# Substitutions in a nanobody directed at general stress protein CsbD

The target was general stress protein CsbD from Sphingobacteriaceae.

Target sequence: MINFKIQSQDWPVLKLKLQRKYNHLTDEDLKFNEGQEEELLQRLAKRLHRKVDYVLFTLSKEMADLSSNRL

Starting nanobody, numbered sequentially along the chain: QVQLQESGGGLVQAGGSLRLSCTTSGRSYSILFMSWFRQAPGEEREFVGAISGSGDSTYYADSVKGRFTISRDNAKNTFYLQMNSLKTEDTAVYYCAAVIGDYDSTHYLKPYWGQGTQVTVSS

Structure prediction before any mutation:
């Protein structure tokens, strides 16, 4: 199992970006605390009818945009 | 810890082709995604494409679909961007970015960036 982590401080902005992209996602769909990364991926994959790989890509791209802006 | 080095940039005529490489080095780790971004002077950084660590999934910006191909050499820690049918608007600094994972540790979902390689397409 490959592990990754989303920092609590990054999640509020990342959540907002996801809601803009997928306006059908509810706050319940987007519940997250540190350590629940796998559960989040599986839930979003199911909700979006996509592979987990697609969800991971989407999160990674949004974090790349966020990281660029922080510099 | 993780180092990325782009290479293969240069000057090329419109309609031509160029192949960029991104070599990863460092400790043992898994690449979750390798992405290419580009930035022209005065422009915001633009997503170009990405490939999953397994190589099974690729994603491309609409502006490059059909012209650019991302690939991986599984025997080497190297990812490629094959750029065909180049246009002057493809002129930019191209960056690779890697999101990694470890078997027994956790990396934040933030990419490691290379320093960039210049691609200039002349008419």

All structures and effects on binding described here were computed, and none was tested by experiment.

1. G101W/D102T, in CDR3 of the nanobody, was predicted to be tolerated, with no clear gain over the starting design. G101 had only grazed target I2 and N3, whereas tryptophan packed against I2, and threonine gave up the faint contact of D102 with target N3. Elsewhere, binder L32 left target I2, and binder L109 lost both its packing on target I6 and its backbone hydrogen bond to target K5. These losses may have offset the new packing. The starting design remained the incumbent, the best design so far and the parent of the next mutant.

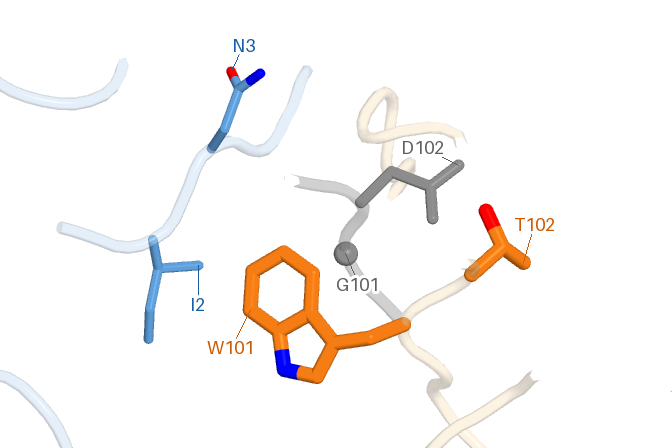
G101W/D102T beside target I2 and N3, with old side chains in gray, new ones in orange and target residues in blue. Only one of the repeated predictions is pictured each time, with dashes for its possible hydrogen bonds; only those that persist from model to model count as bonds in the text.

2. G101H/Y108E was expected to be a weaker binder than the incumbent. Binder Y108 had rested against target K5 and Q7, while G101 contributed little contact. The mutant could not be placed reliably on the target, so its contacts were unknown. Glutamate might seem a good partner for a lysine, but it lacks the broad ring with which tyrosine covers long side chains. The histidine could also have been responsible.

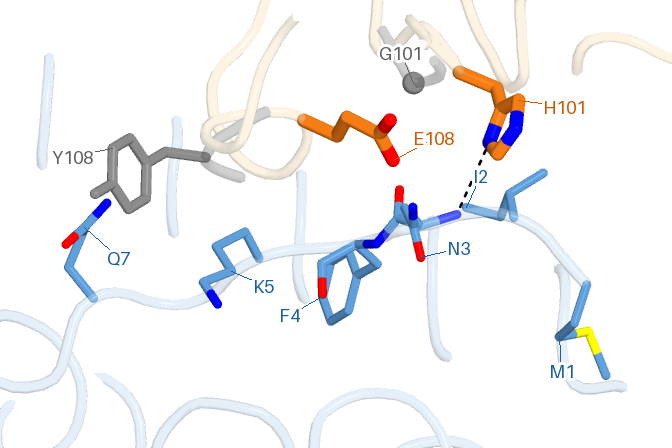
G101H/Y108E with target residues M1 through K5 and Q7.

3. F33L/Y103N was level with the incumbent by the score and was not kept. In CDR1, F33 had covered D53, L56 and F57 on a target helix, and the smaller leucine reached only F57. Asparagine dropped the slight contacts of Y103 with target M1 and N3, and binder K110 lost its hydrogen bond to target Q7. Neither aromatic ring appeared indispensable in this background.

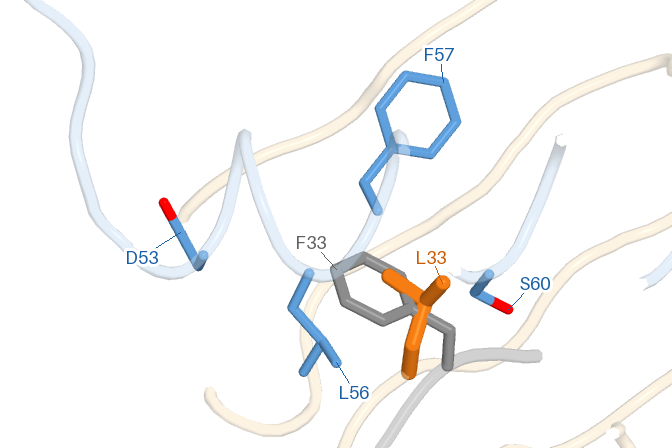
F33L beside target D53, L56, F57 and S60.

4. L109I/P111N was predicted to be damaging. Binder L109 had linked two parts of the target, touching F4 and I6 in the N-terminal loop and L59, S60 and M63 in the helix, while its backbone bonded to K5. Binder P111 had lain against target A64. No dependable complex emerged for the mutant. Isoleucine branches closer to the backbone than leucine, and asparagine is more polar and flexible than proline, so either could have disturbed this largely nonpolar fit.

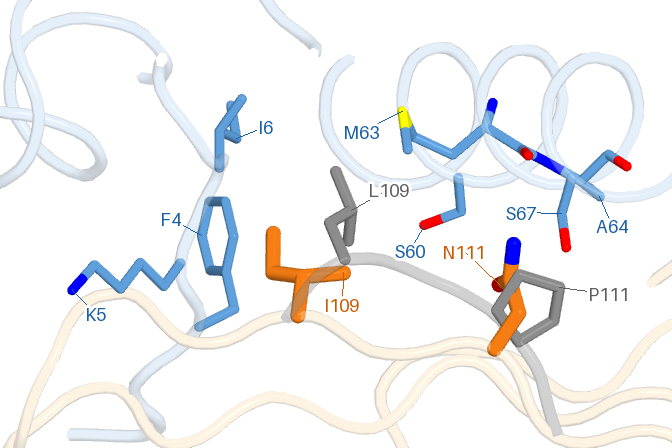
L109I/P111N laid onto the earlier design's pose, with target residues including F4, I6, M63 and A64.

5. D102G/L109Y was inferior by the score. D102 had merely brushed target N3, whereas L109 sat among several hydrophobic target side chains. The mutant's position was uncertain, but a longer, rigid side chain ending in a hydroxyl plausibly suited the leucine site poorly. Added loop flexibility from the glycine could not be excluded as a cause.

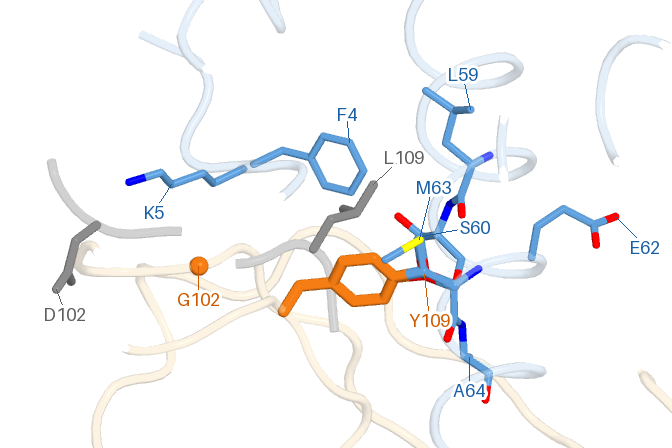
D102G/L109Y with target residues including F4, L59, S60 and M63.

6. F33W/P111V was expected to hurt binding. Both original residues had faced the target helix, F33 at D53, L56 and F57, and P111 at A64. Modeling gave no trustworthy arrangement for their replacements. Tryptophan may have been too bulky for the space against the helix, and valine, although nonpolar, would have released the backbone restraint imposed by proline.

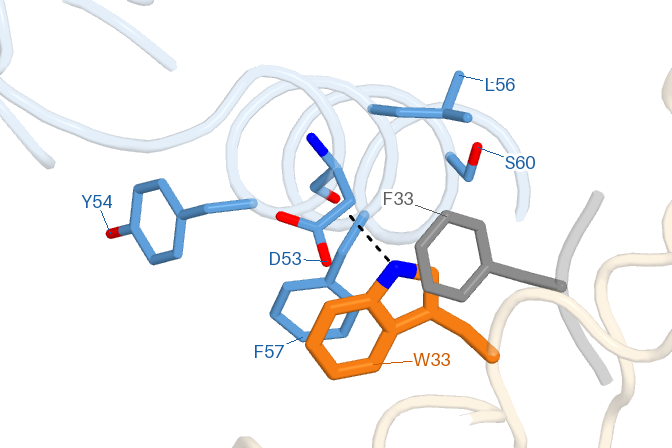
F33W near target D53, Y54, L56, F57 and S60.

7. T106F/Y108L gave a mutant expected to bind more weakly. Binder T106 and Y108 had both leaned on target K5, with Y108 also reaching target Q7. The new contacts could not be assigned with confidence. Removing two hydroxyls in favor of purely hydrophobic side chains may have been a poor match for this polar stretch of the target loop.

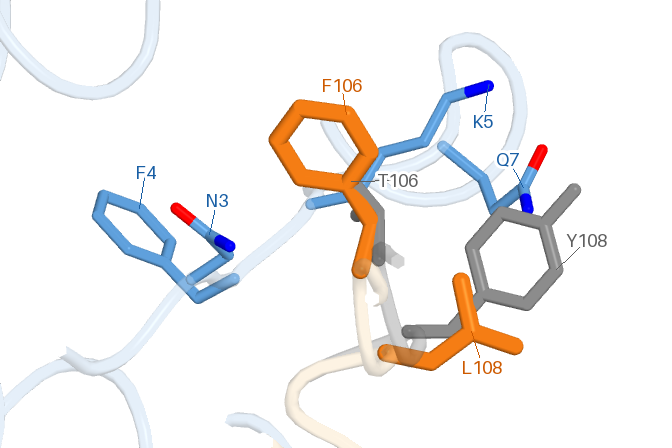
T106F/Y108L alongside target N3, F4, K5 and Q7.

8. Y103K/T106G was predicted to be advantageous and became the incumbent. Neither new residue made a substantial contact. Y103 had grazed target M1 and N3, and lysine grazed only N3, while glycine exchanged the packing of T106 on target K5 for light contact with N3 and K5. The gain appeared at binder D102, which formed a backbone hydrogen bond to target N3. Glycine may have let CDR3 settle more favorably, although the effects of the two substitutions were not separated.

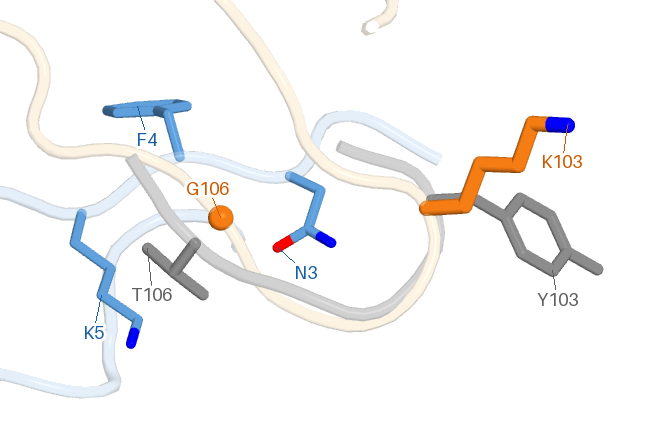
Y103K/T106G beside target N3, F4 and K5.

9. F33L/Y59F was far inferior to the new incumbent by the score. In CDR2, Y59 had packed against target Y54 and F57, next to the patch covered by binder F33. The mutant had no convincing placement. Since F33L had been tolerated in mutant 3, suspicion fell on Y59F or on the combination, although the background had also changed. The earlier contacts did not explain so large a penalty.

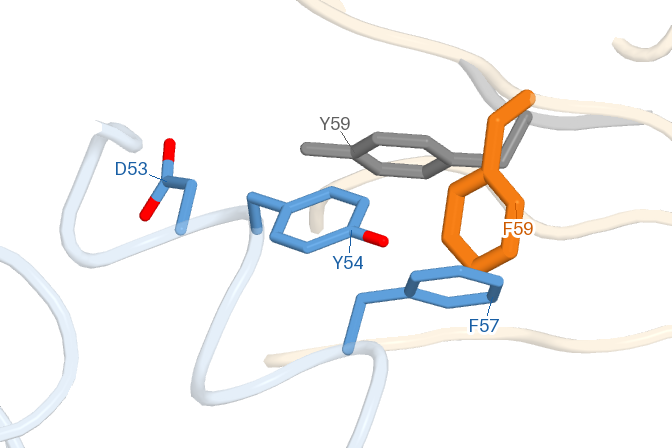
Y59F laid onto the earlier design's pose, with target D53, Y54 and F57.

10. S52T/G106L was expected to hurt. Both positions had been marginal to the interface, with S52 just reaching target D53 and G106 just reaching target N3 and K5. The mutant's binding geometry was unresolved. Taken with mutants 7 and 8, the result suggested that position 106 favored a small, flexible residue, though the added methyl group at 52 may have contributed.

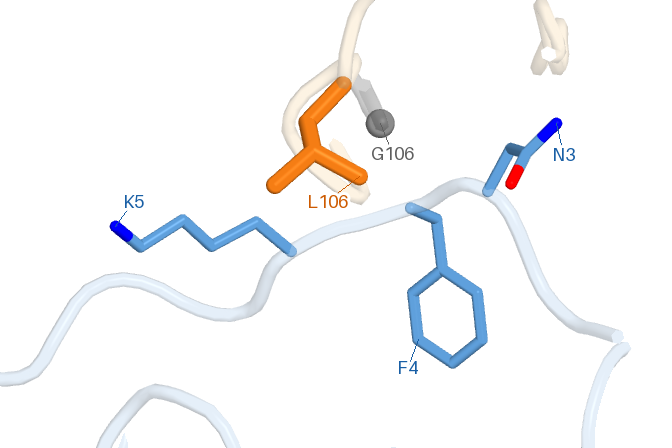
G106L next to target N3, F4 and K5.

11. S105E/Y108Q was expected to be a weaker binder. Like the serine before it, E105 only skimmed target N3 and K5, and it formed no salt bridge with the lysine. Q108 kept the contact with target Q7 but lost the packing that tyrosine had made on K5. That loss offered the simplest explanation, and a nearby negative charge apparently did not compensate.

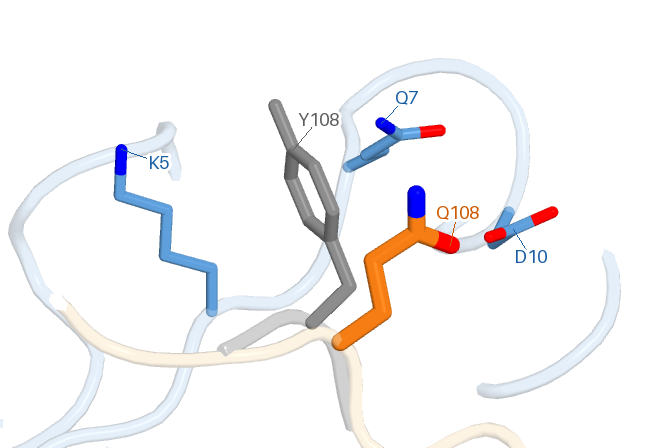
Y108Q with target K5, Q7 and D10.

12. F33S/Y59I was predicted to be roughly neutral, and the incumbent stood. Serine left target D53 and L56, stayed against F57 and hydrogen bonded to S60. Isoleucine replaced the packing of Y59 on target Y54 and F57 with glancing contacts to K21 and F57. Binder F37 gained target D65 and S68, and binder S52 gained target F57, while binder F47, K110 and W113 lost their packing on target F57, M63 and A64, respectively. The interface seemed to absorb two smaller side chains by redistributing its contacts.

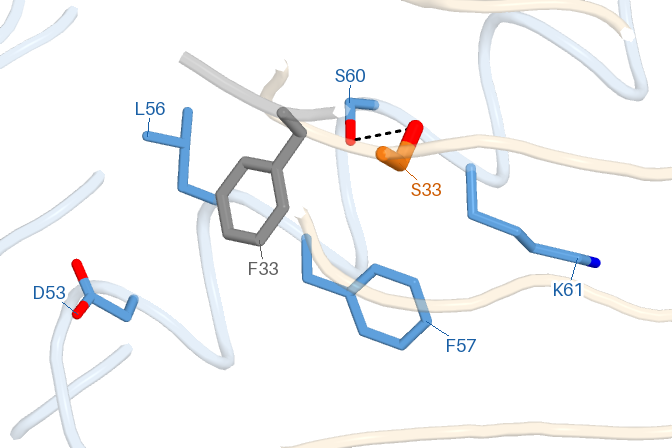
F33S beside target D53, L56, F57, S60 and K61.

13. V99M/H107G was superior by the score and was carried forward. V99 had scarcely reached target S60, whereas the longer methionine lay against S60, M63 and A64. Glycine preserved the hydrogen bond from position 107 to target K5, which joined two backbones and needed no side chain. Binder Y108 added packing on target I6 and a hydrogen bond to target E34, and binder F33 reached target S60. In exchange, binder D102 lost its bond to target N3, and binder L109 left target I6 and L59. Fuller coverage of the helix, a repositioned CDR3 or both could have accounted for the gain.

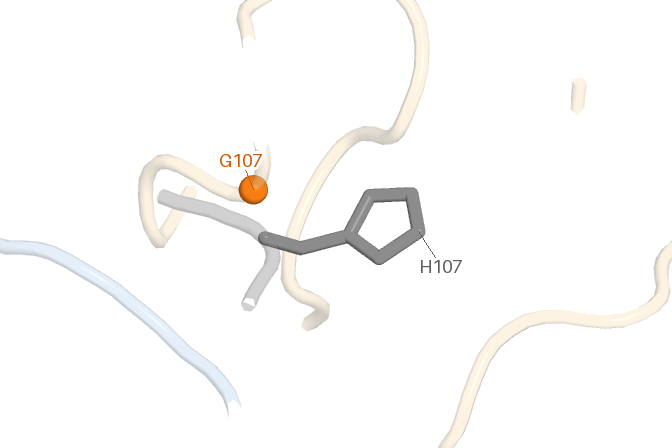
H107G, with no target residue near enough to be drawn.

14. G101L/P111T was predicted to be damaging. Leucine packed on target F4, which glycine had only brushed, and threonine kept the contact of P111 with target A64. Binder L109 gained target S60, but binder L32, F37 and M99 lost their packing on target F4, A64 and M63, respectively. The local gain was probably outweighed by this wider loosening, which either substitution could have caused.

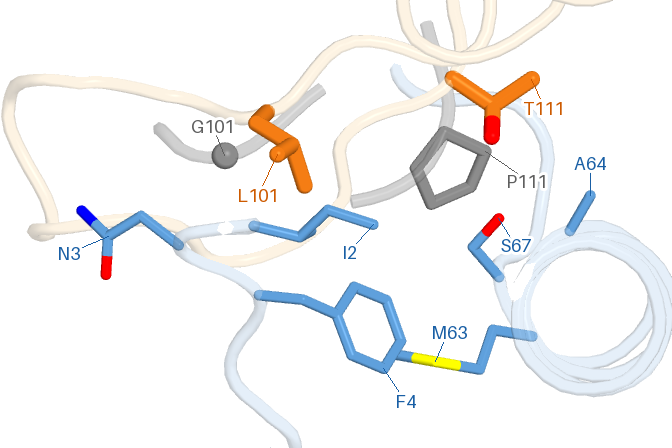
G101L/P111T with target I2, N3, F4, M63, A64 and S67.

15. M99V/G101I was expected to help, and this mutant became the incumbent. The restored valine now touched target S60, M63 and A64, just as methionine had, so the longer side chain was not needed for those contacts. Isoleucine turned the faint contact of G101 with target F4 into packing on both N3 and F4. Binder S57 and Y59 gained hydrogen bonds to target D53, and binder P111 shifted from target A64 to M63. A branched hydrophobic residue plausibly filled the space beside F4, though its effect was not isolated from that of the reversion.

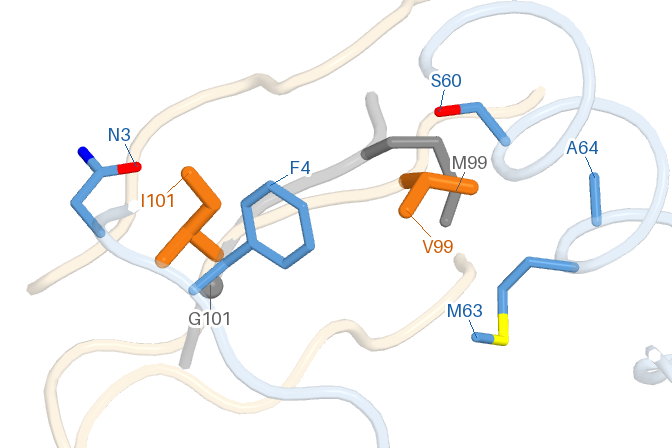
M99V/G101I among target N3, F4, S60, M63 and A64.

16. G106P/L109K was predicted to be severely damaging. G106 had lain lightly against target K5, and L109 had packed on target F4 and M63 while bonding to the K5 backbone. No reliable model of the complex was obtained. Lysine would have brought a charge into a hydrophobic site, and proline would have restricted the backbone where glycine had left it free. Either might have disrupted the pairing of CDR3 with the target loop.

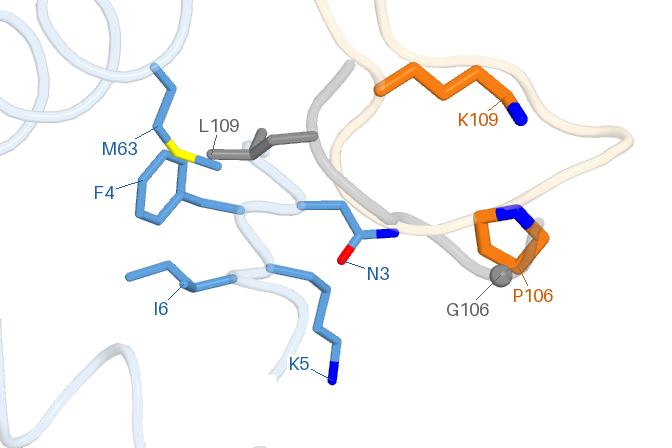
G106P/L109K near target N3, F4, K5, I6 and M63.

17. F33Y/P111T was expected to be a much weaker binder. F33 had contacted target L56, F57 and S60, and P111 had contacted target M63 and S67. The mutant's contacts were indeterminate. As with tryptophan in mutant 6, enlarging residue 33 may have crowded the helix. However, P111T had also been present in the unfavorable mutant 14, so the tyrosine could not take all the blame.

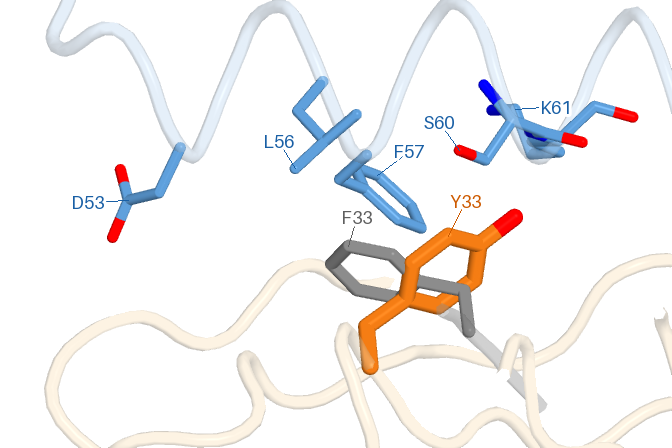
F33Y facing target D53, L56, F57, S60 and K61.

18. I101P/K103Y was inferior by the score. Proline retained the packing of I101 on target F4 but not on N3, and neither lysine nor tyrosine at 103 held a steady contact. Farther along the binder, L109 and P111 both left target M63 and W113 lost its hydrogen bond to target S67, although P111 regained target A64. These distant changes suggested an altered CDR3 conformation, perhaps imposed by the proline.

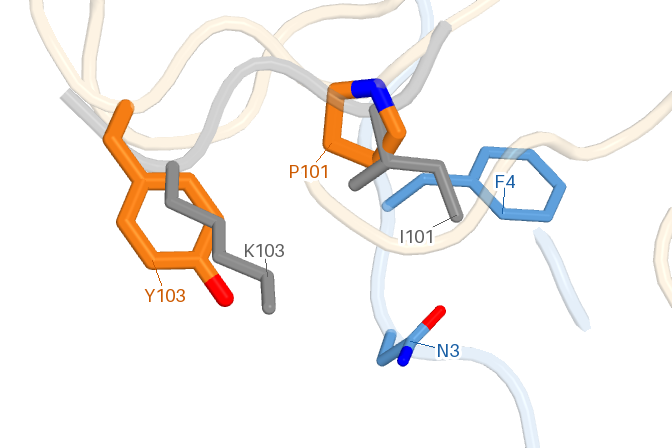
I101P/K103Y beside target N3 and F4.

19. G107Y/Y108R was expected to hurt binding greatly. G107 had paired with the backbone of target K5, while Y108 had packed on target K5, I6, Q7 and E34 and hydrogen bonded to E34. The mutant could not be positioned with any assurance. Arginine could in principle pair with that glutamate, but it would have sacrificed the aromatic ring and put a positive charge near target K5. A bulky residue at 107 may also have hindered the backbone pairing.

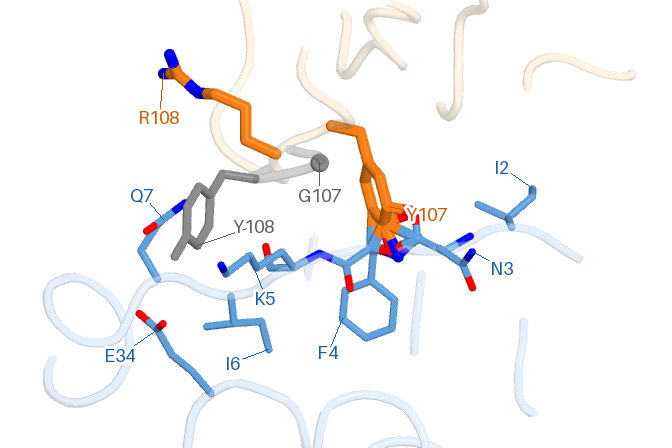
G107Y/Y108R with target residues I2 through Q7 and E34.

The best design overall was mutant 15, which differed from the start by G101I/Y103K/T106G/H107G, position 99 having returned to valine. It was far superior to the starting design by the score, and its interface was predicted with moderate confidence.

Final nanobody: QVQLQESGGGLVQAGGSLRLSCTTSGRSYSILFMSWFRQAPGEEREFVGAISGSGDSTYYADSVKGRFTISRDNAKNTFYLQMNSLKTEDTAVYYCAAVIIDKDSGGYLKPYWGQGTQVTVSS

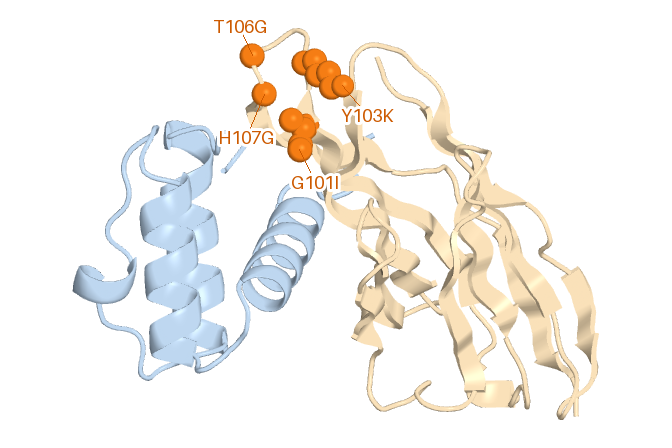
The final complex, with the target in pale blue, the binder in pale orange and side chains that differ from the start as orange spheres.

The predictions favored a binder that held both the N-terminal loop of the target and its helix from D53 to D65. Along the loop, binder G107 and L109 paired with the backbone of target K5, and a branched hydrophobic residue, I101, covered target N3 and F4. Tyrosine was preferred at 108, where it spanned target K5 to Q7 and bonded to E34. Leucine was preferred at 109, between target F4 and M63. Glycine at 106 and 107 accompanied improvements, possibly by freeing the backbone.

Along the helix, the favored design surrounded target F57 with binder F33, F47, A50 and Y59, and offered hydrogen bonds from S57 and Y59 to target D53. The compact, nonpolar V99 and P111 met target M63. From the framework, F37 and W113 covered target A64, and R45 formed a salt bridge with target D65.

The predictions argued against replacing binder Y108, L109 or P111, enlarging F33, or placing a bulky residue or proline at 106. Smaller residues at 33 were sometimes tolerated but brought no clear gain. Because every mutant carried two substitutions, these preferences were inferred from recurring patterns and were less certain for any single position.